# A minibinder against a bacterial DnaT-like protein

The target is a putative DnaT-like domain-containing protein from bacteria. The binder covers a patch where the target's C-terminal strand, mixing hydrophobic and charged side chains, lies near a largely polar loop.

Target sequence: MSVTLTDDNSYVALDDANTYFNERLNVQSWDEAEDDDKKRALIMATTALDNLNFAGSKTDADQTLQFPRYDDASIPTEIEQATYESALALLDGVDIEFEKETMNLTEQRIGGVKVGYDSIVPAEHIIAGIPSYKAWLLLKPFLLSPDDIELFRI

Starting minibinder, 67 residues: EEHENRHEVRFKLSRLNLNEPYLLTFRYEYDGETLSQERIVDKGQDELVVSFPSEDVDIEPELRRLR

In silico complex, binder last:
């Protein structure tokens, strides 16, 4: 019944999230959610972030979450903010799997030109499993990039 | 027909600065089939060489953290 945030399932505490959202516009879904749903959103946001390929290594090899990294003792502000923004998007009703599955089926939401099935490039953050574009922009500097792999044909 | 992976490609990884092990999956199309080759790369590994059946294959690398 009750949801509990821990250092193993959330990058942030509920009180810190409430402080963040007090200073952000357009937080109706956060303000209207019950505390357990706020916590569920933070846990789901944390899981989504943790699936990404971050640079460096965990500060402690035994820690459950991907942050902190290198020799840091704390989680970067950007990771905390990305967690808040992803949680807000989830409370706003963003469904990553639904968005991926419907990209080819619903062109009016993307391009607005045709009715029918067509190939549309999905949004980069949706492909990565991040429900918030703002969160994605905060996360990108921390990620490994496959584009940094250079190839030379011998 | 039968194919042999004779065309070496060198992949430089130094710009990634890998600090933990990753699985690299190299996906490519050859002779109408989607194929892949996998290699585990470890901390500090700066390059690897993988052989492919044609010099012209388009190779799509993908990274997956092992932990």
């Amino acid at each position: 019944m009750s949801v509990t945030l821990t250092d193993d399932n959330s990058y942030v505490a509920l009180d810190d999230a409430n402080t963040y959202f007090n200073e952000r516009l357009n937080v109706q879904s956060w303000d209207e959610a019950e505390d357990d749903d706020k916590k569920r959103a933070l846990i789901m946001a944390t899981t989504a972030l943790d699936n990404l390929n971050f640079a460096g290594s965990k500060t402690d090899a035994d820690q459950t979450l991907q942050f902190p990294r290198y020799d840091d003792a704390s989680i970067p502000t950007e990771i905390e903010q990305a967690t808040y923004e992803s949680a807000l998007a989830l409370l706003d009703g963003v469904d990553i799997e639904f968005e991926k599955e419907t990209m080819n089926l619903t062109e009016q939401r993307i391009g607005g030109v045709k009715v029918g099935y067509d190939s549309i490039v999905p949004a980069e953050h949706i492909i990565a499993g991040i429900p918030s574009y703002k969160a994605w922009l905060l996360l990108k500097p921390f990620l490994l990039s496959p584009d940094d792999i250079e190839l030379f044909r011998i | 027909e039968e194919h042999e992976n004779r065309h070496e490609v060198r992949f430089k990884l130094s710009r990634l600065n890998l600090n933990e092990p990753y699985l690299l999956t190299f996906r490519y199309e050859y002779d109408g089939e989607t194929l892949s080759q996998e290699r585990i790369v470890d901390k500090g590994q700066d390059e690897l060489v993988v052989s492919f059946p044609s010099e012209d294959v388009d190779i799509e690398p993908e990274l997956r953290r092992l932990r």

The binder's first strand pairs with target E150, F152 and I154, while its fifth reaches target D50, L52, N53 and Q66. All structures and binding outcomes here are computed, not measured.

Each design is compared with the template, the best sequence up to that point. Target residues are labelled as such; all others are the binder's.

## 1. F11→V and K12→N

In the first strand, F11 packs against target I149 and L151, while K12 pairs backbones with target E150 and rests on F152. The variant's predicted affinity increases, and it becomes the template.

V11 touches only target L151. N12 keeps the pairing and adds a side-chain hydrogen bond to target E150. L63 now reaches target I149, perhaps using room the ring vacates. Either swap could supply the gain.

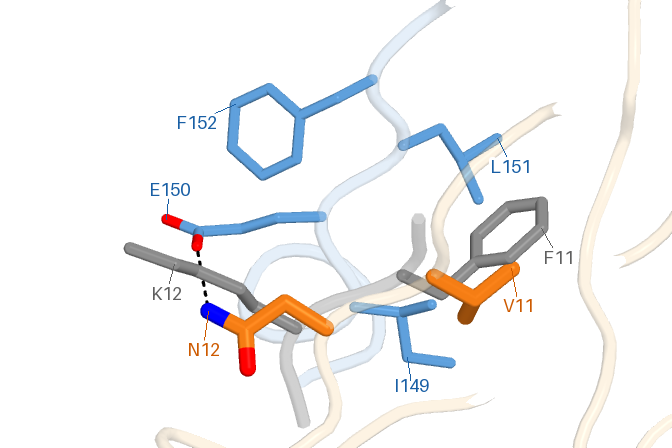
K12→N and F11→V beside target I149, E150, L151 and F152, with old side chains gray, new ones orange and target residues blue. Throughout, dashed lines are the polar contacts of just the one model drawn; only those that persist from model to model count as bonds in the text.

## 2. R10→L, L16→P and V57→P

R10 pairs with target F152 and lies against it and I154. In the loops, L16 touches target D148 and I149, and V57's backbone bonds to target R153. Following these swaps, predicted binding is greatly reduced.

No reliable complex emerges. Proline restricts the backbone and cannot donate a hydrogen bond, so either loop may be distorted.

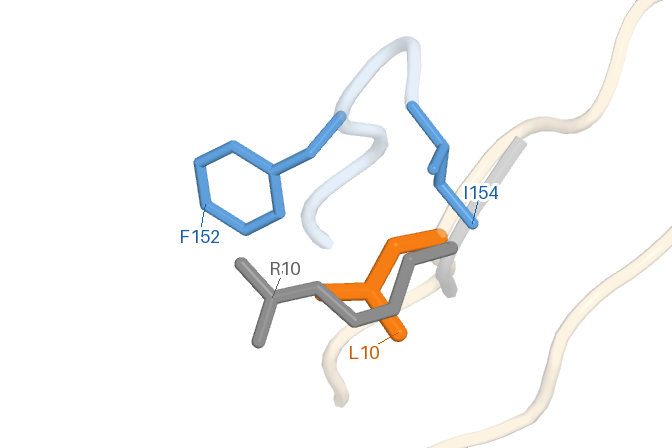
R10→L near target F152 and I154, overlaid on the template's pose.

## 3. Y22→I, L63→P and R65→L

Y22, in the second strand, contacts target N53, F54 and L144. In the fifth, L63 touches target I149 and bonds through its backbone to N53, while R65 hydrogen-bonds to target D50, L52, N53 and Q66. Should the binder carry these swaps, its expected affinity will fall sharply.

The binder's placement becomes uncertain. Each swap removes hydrogen-bonding capacity, so any could be responsible.

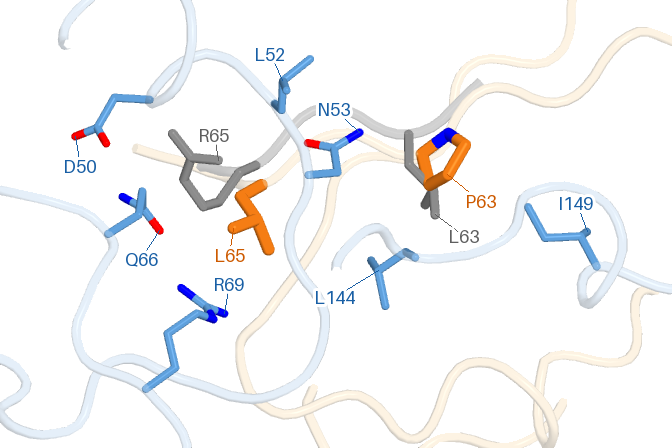
R65→L and L63→P near target D50, L52, N53, Q66 and I149, overlaid on the template's pose.

## 4. E1→Q, R10→A and V11→F

E1 has no lasting target contact, R10 covers target F152 and I154, and V11 touches target L151. Scoring these swaps suggests much poorer binding.

The pose is unreliable. F11 is compatible with binding in the starting model, so suspicion falls more on alanine, probably too short to cover target F152 and I154.

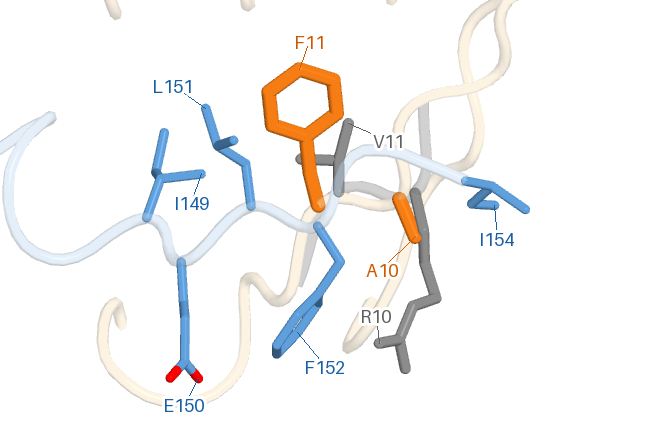
R10→A and V11→F beside target I149, L151, F152 and I154.

## 5. L18→F, E20→M and R65→H

Loop residue L18 grazes target L144, E20 forms a salt bridge with target R69, and R65 bonds to the backbone of target D50 and L52. The variant's predicted affinity decreases steeply.

No binding mode stands out. Methionine cannot form the salt bridge, and histidine lacks arginine's reach; either could matter.

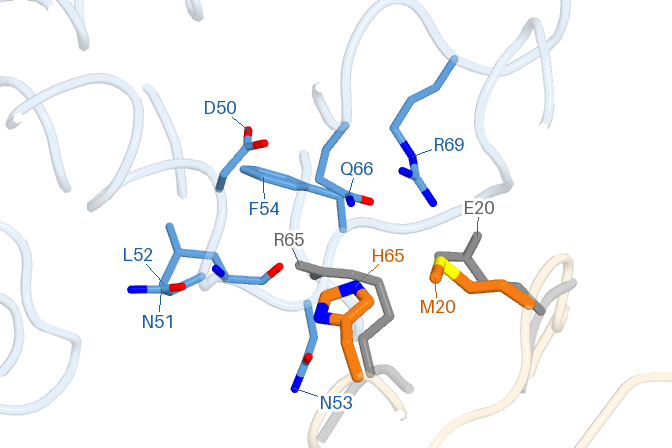
R65→H and E20→M near target D50, L52, Q66 and R69, overlaid on the template's pose.

## 6. E8→K, V57→A and R65→L

E8 pairs with and packs against target I154, V57's backbone meets target R153, and R65 bonds around target D50 and Q66. Following these swaps, modelled binding is far weaker.

The complex is poorly defined. Leucine cannot replace arginine's side-chain hydrogen bonds, a plausible cause, although position 8 also reverses its charge.

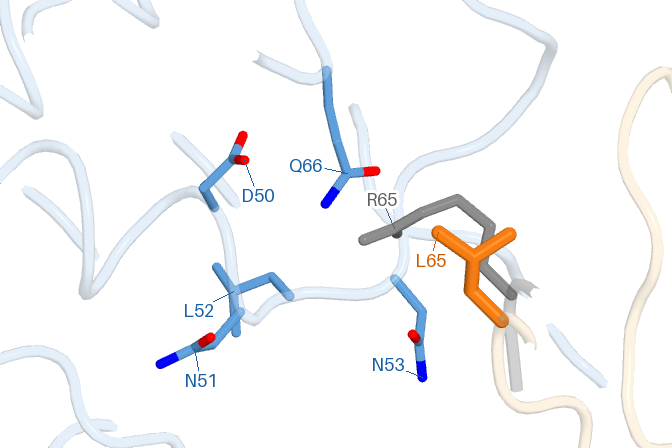
R65→L beside target D50, L52, N53 and Q66.

## 7. L16→F, Y22→I and R67→A

L16 rests on target D148 and I149, Y22 lies against target N53 and L144 and bonds to F54, and terminal R67 brushes target K58 and Q66. With these swaps, expected affinity will drop a long way.

No dependable pose remains. Phenylalanine may crowd the loop, or tyrosine's ring and hydroxyl may be missed.

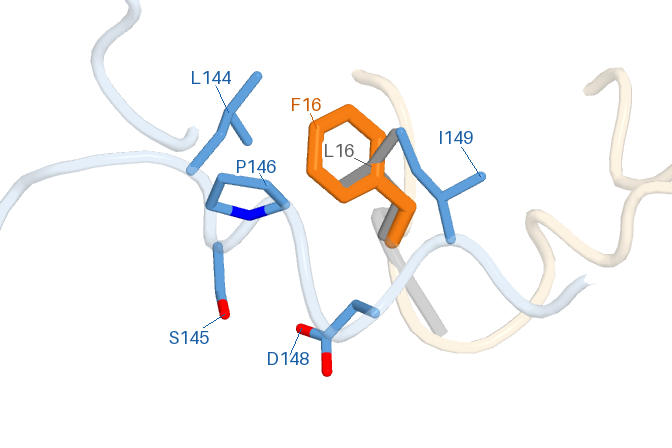
L16→F near target L144, D148 and I149, overlaid on the template's pose.

## 8. S14→T, N17→E and V57→F

All three positions lie in loops. S14 and N17 make no lasting target contact, and V57's backbone bonds to target R153. Scoring this design suggests better binding, and it becomes the template.

None of the new residues holds a steady contact, and position 57 loses its hydrogen bond. The contacts do not explain the gain.

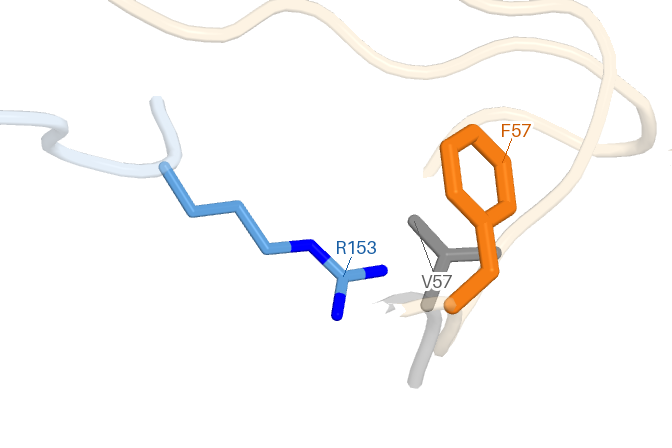
V57→F near target R153.

## 9. R10→L and L63→I

R10 lies over target F152 and I154, and L63 meets target N53 and I149. The variant's predicted affinity decreases greatly.

Both new residues keep those contacts. Elsewhere, L13 leaves target I149, E20 leaves target S57, and Y22 loses its bond to target F54, while N19 gains target S57. Isoleucine branches close to the backbone and may shift neighbouring packing, but its effect is not isolated.

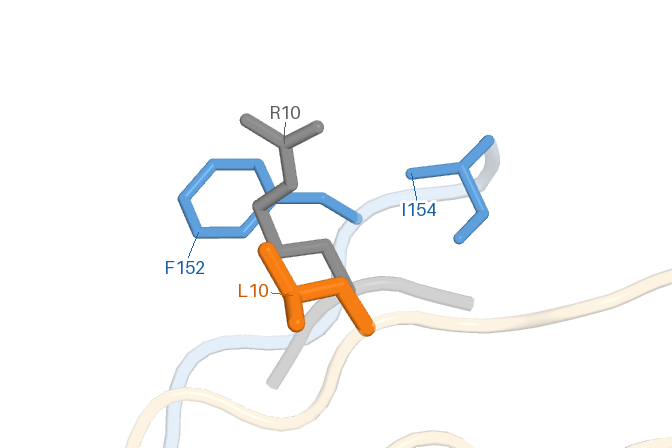
R10→L beside target F152 and I154.

## 10. E8→K and R65→I

E8 pairs with target I154 at one end of the interface, and R65 bonds to target D50, L52, N53 and Q66 at the other. Following these swaps, predicted binding is severely reduced.

The binder finds no settled position. As in design 6, a charge reversal accompanies the loss of arginine's hydrogen-bond donors, leaving the two effects entangled.

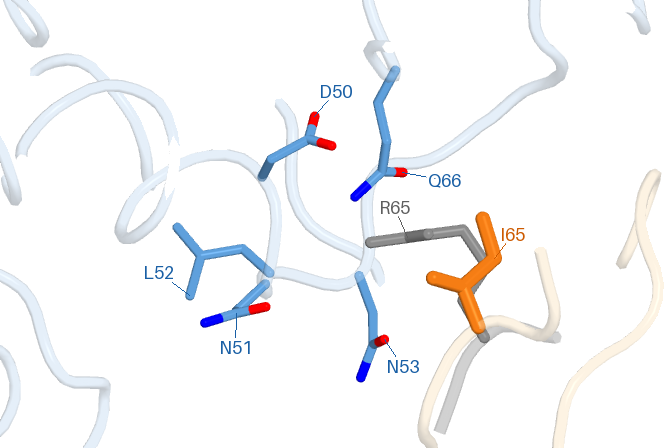
R65→I beside target D50, L52, N53 and Q66.

## 11. R10→M and E20→L

R10 covers target F152 and I154, while E20 touches target S57 and forms a salt bridge with R69. Should the binder carry both swaps, its expected affinity will fall substantially.

The pose is uncertain. Methionine could plausibly mimic arginine's nonpolar stem, so the likelier cost is depriving target R69 of its acidic partner.

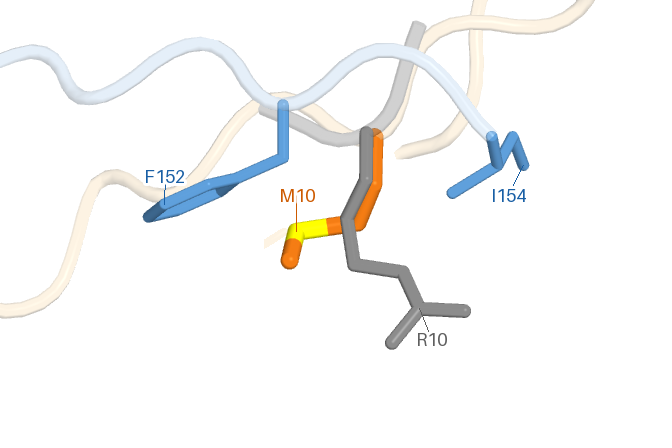
R10→M near target F152 and I154, overlaid on the template's pose.

## 12. V9→W and R64→L

V9, in the first strand, packs against target L151, and R64, in the fifth, only skims target N53. Scoring these swaps suggests poorer binding.

W9 spreads across target L151, F152 and R153, L64 remains marginal, and E20 gains a bond to the backbone of target K58. The added contacts do not explain the decline; tryptophan may be too bulky to sit comfortably.

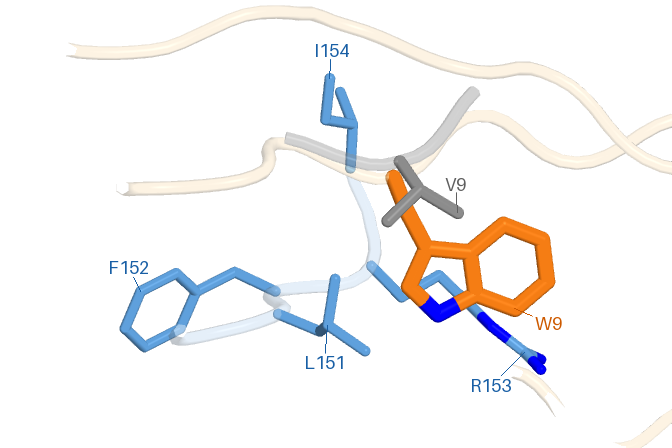
V9→W beside target L151, F152, R153 and I154.

## 13. E8→D, D56→A and L63→E

E8 lies against target I154, loop residue D56 forms a salt bridge with target R153, and L63 packs against target I149. The variant's predicted affinity decreases sharply.

No trustworthy complex forms. A charge beside hydrophobic target I149 is probably costly, though the removed salt bridge and shorter residue 8 may contribute.

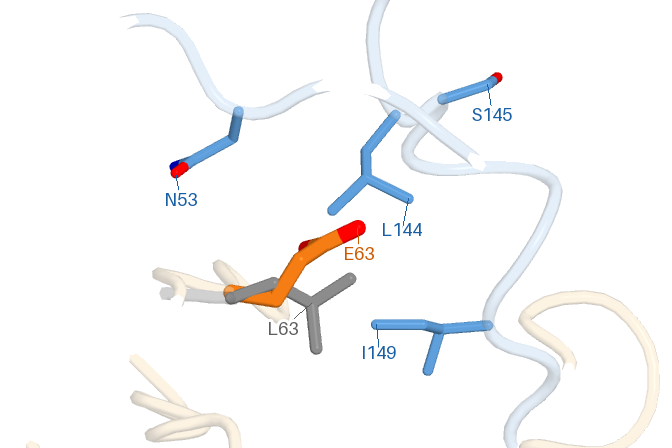
L63→E beside target N53, L144 and I149.

## 14. I59→R and R64→L

Loop residue I59 packs against target L151, and R64 lightly touches target N53. Following these swaps, modelled binding is greatly reduced.

The placement is unreliable. Design 12 keeps its pose with L64, which points to R59, presumably because it brings a charge into a hydrophobic contact.

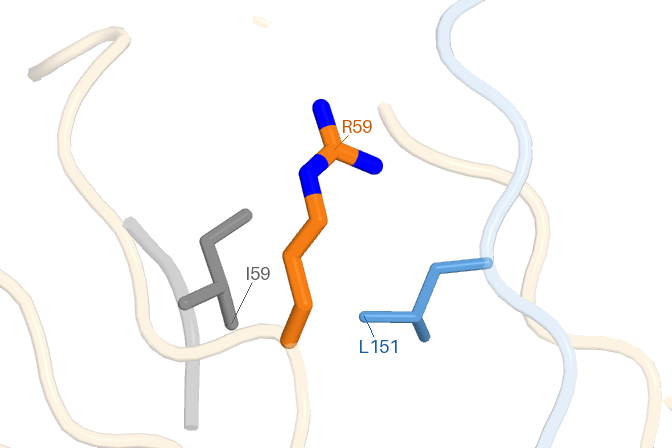
I59→R near target L151, overlaid on the template's pose.

## 15. E8→P, R15→K and L63→I

E8 pairs with target I154, loop residue R15 forms salt bridges with target D148 and E150, and L63 meets target N53 and I149. With these swaps, expected affinity will be much lower.

P8 keeps its contacts, and I63 adds target L144. K15 retains the bridge to target E150 but loses that to D148. This loss may matter, as may the isoleucine shared with design 9.

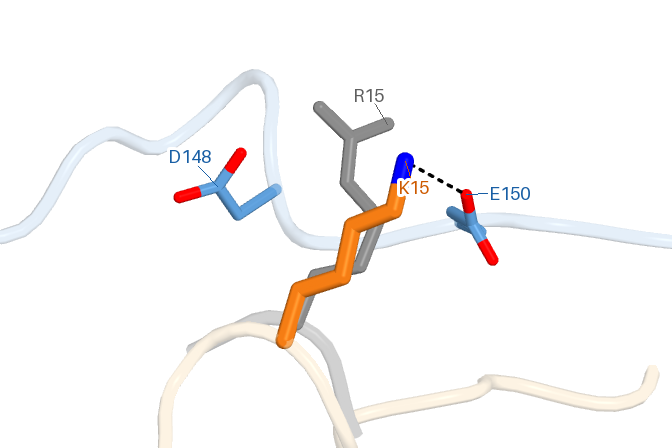
R15→K beside target D148 and E150.

## 16. V9→M and V11→L

Both valines project from the first strand onto target L151. Scoring these swaps suggests far poorer binding.

M9 extends to target F152 and R153, and L11 to target I149. However, I59 loses target L151 and L63 loses target I149. The longer side chains seem to displace other parts of the binder.

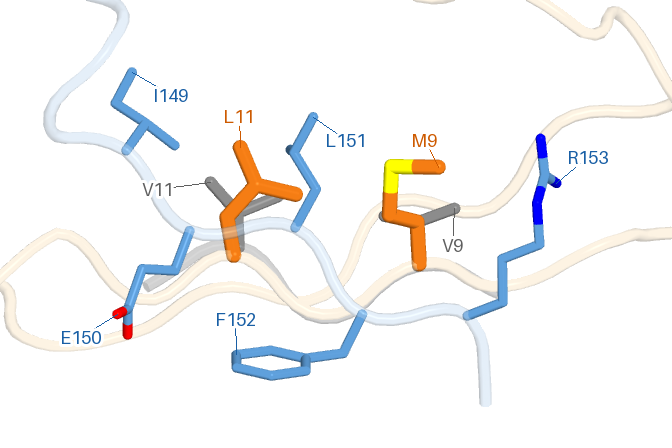
V9→M and V11→L beside target I149, L151, F152 and R153.

## 17. R10→L, N12→V and E17→D

R10 covers target F152 and I154, N12 hydrogen-bonds to target E150, and E17 has no lasting contact. The variant's predicted affinity increases, and it becomes the template.

L10 keeps the existing contacts, and V12 trades a side-chain hydrogen bond for packing on target F152. D17 bonds to target G56, S57 and K58 and forms a salt bridge with R69. T14 now bonds to target D148, while R15 gives up its bridge to target E150 and L16 leaves target D148 and I149.

The rearranged loop and greasier strand may both help. L10's presence here also suggests that its companion swaps drive the losses in designs 2 and 9.

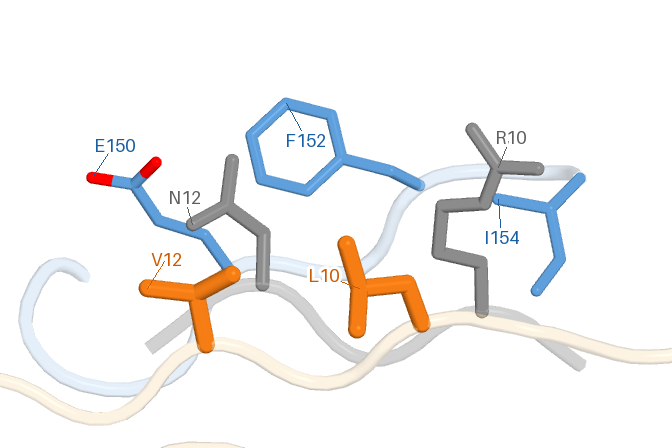
R10→L and N12→V beside target E150, F152 and I154.

## 18. L10→F, L63→H and R64→Q

L10 lies over target F152 and I154, L63 meets target N53 and I149, and R64 grazes target N53. Following these swaps, predicted binding is greatly reduced.

No convincing pose survives. Polar histidine may suit target I149 poorly, or phenylalanine may crowd target F152.

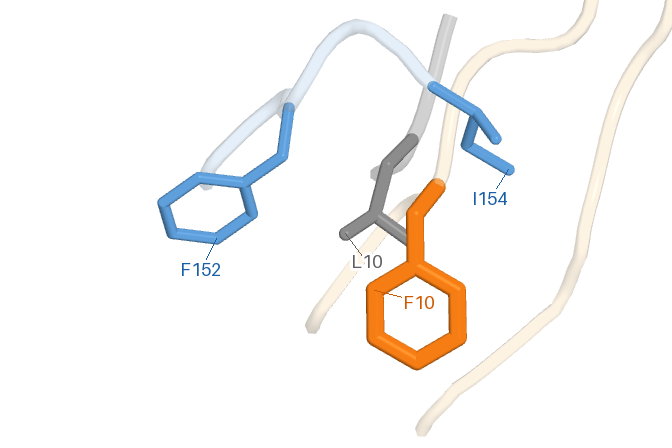
L10→F beside target F152 and I154.

## What the target wants from a binder

Design 17 is the best overall, with a confidently modelled interface and far better predicted binding than the start. It carries R10→L, F11→V, K12→V, S14→T, N17→D and V57→F.

Final sequence: EEHENRHEVLVVLTRLDLNEPYLLTFRYEYDGETLSQERIVDKGQDELVVSFPSEDFDIEPELRRLR

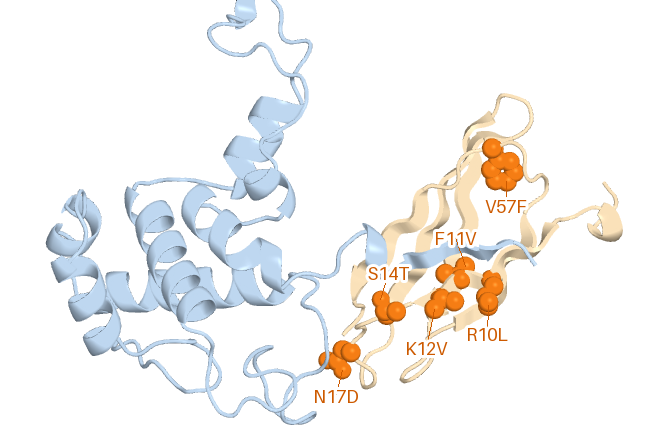
The final complex, with the target pale blue, the binder pale orange and side chains that differ from the start as orange spheres.

The predictions favor extended backbone pairing, from binder positions 8, 10, 12 and 14 to target I154, F152, E150 and D148. Along it they favor modest hydrophobic side chains: valines at 9 and 11 against target L151, and L10 and V12 over target F152. I59 and L63 complete the packing on target L151 and I149.

The polar surface appears to want arginine at 65 for the backbone of target D50 and L52, arginine at 15 for target D148, and an acid for target R69, supplied by D17 in the final model.

The predictions argue against enlarging 9 or 11, placing charges at 59 or 63, and introducing prolines at the interface. Every design replacing E8, E20, Y22, L63 or R65 fares much worse. Because swaps always come in groups, these preferences for individual residues remain inferences.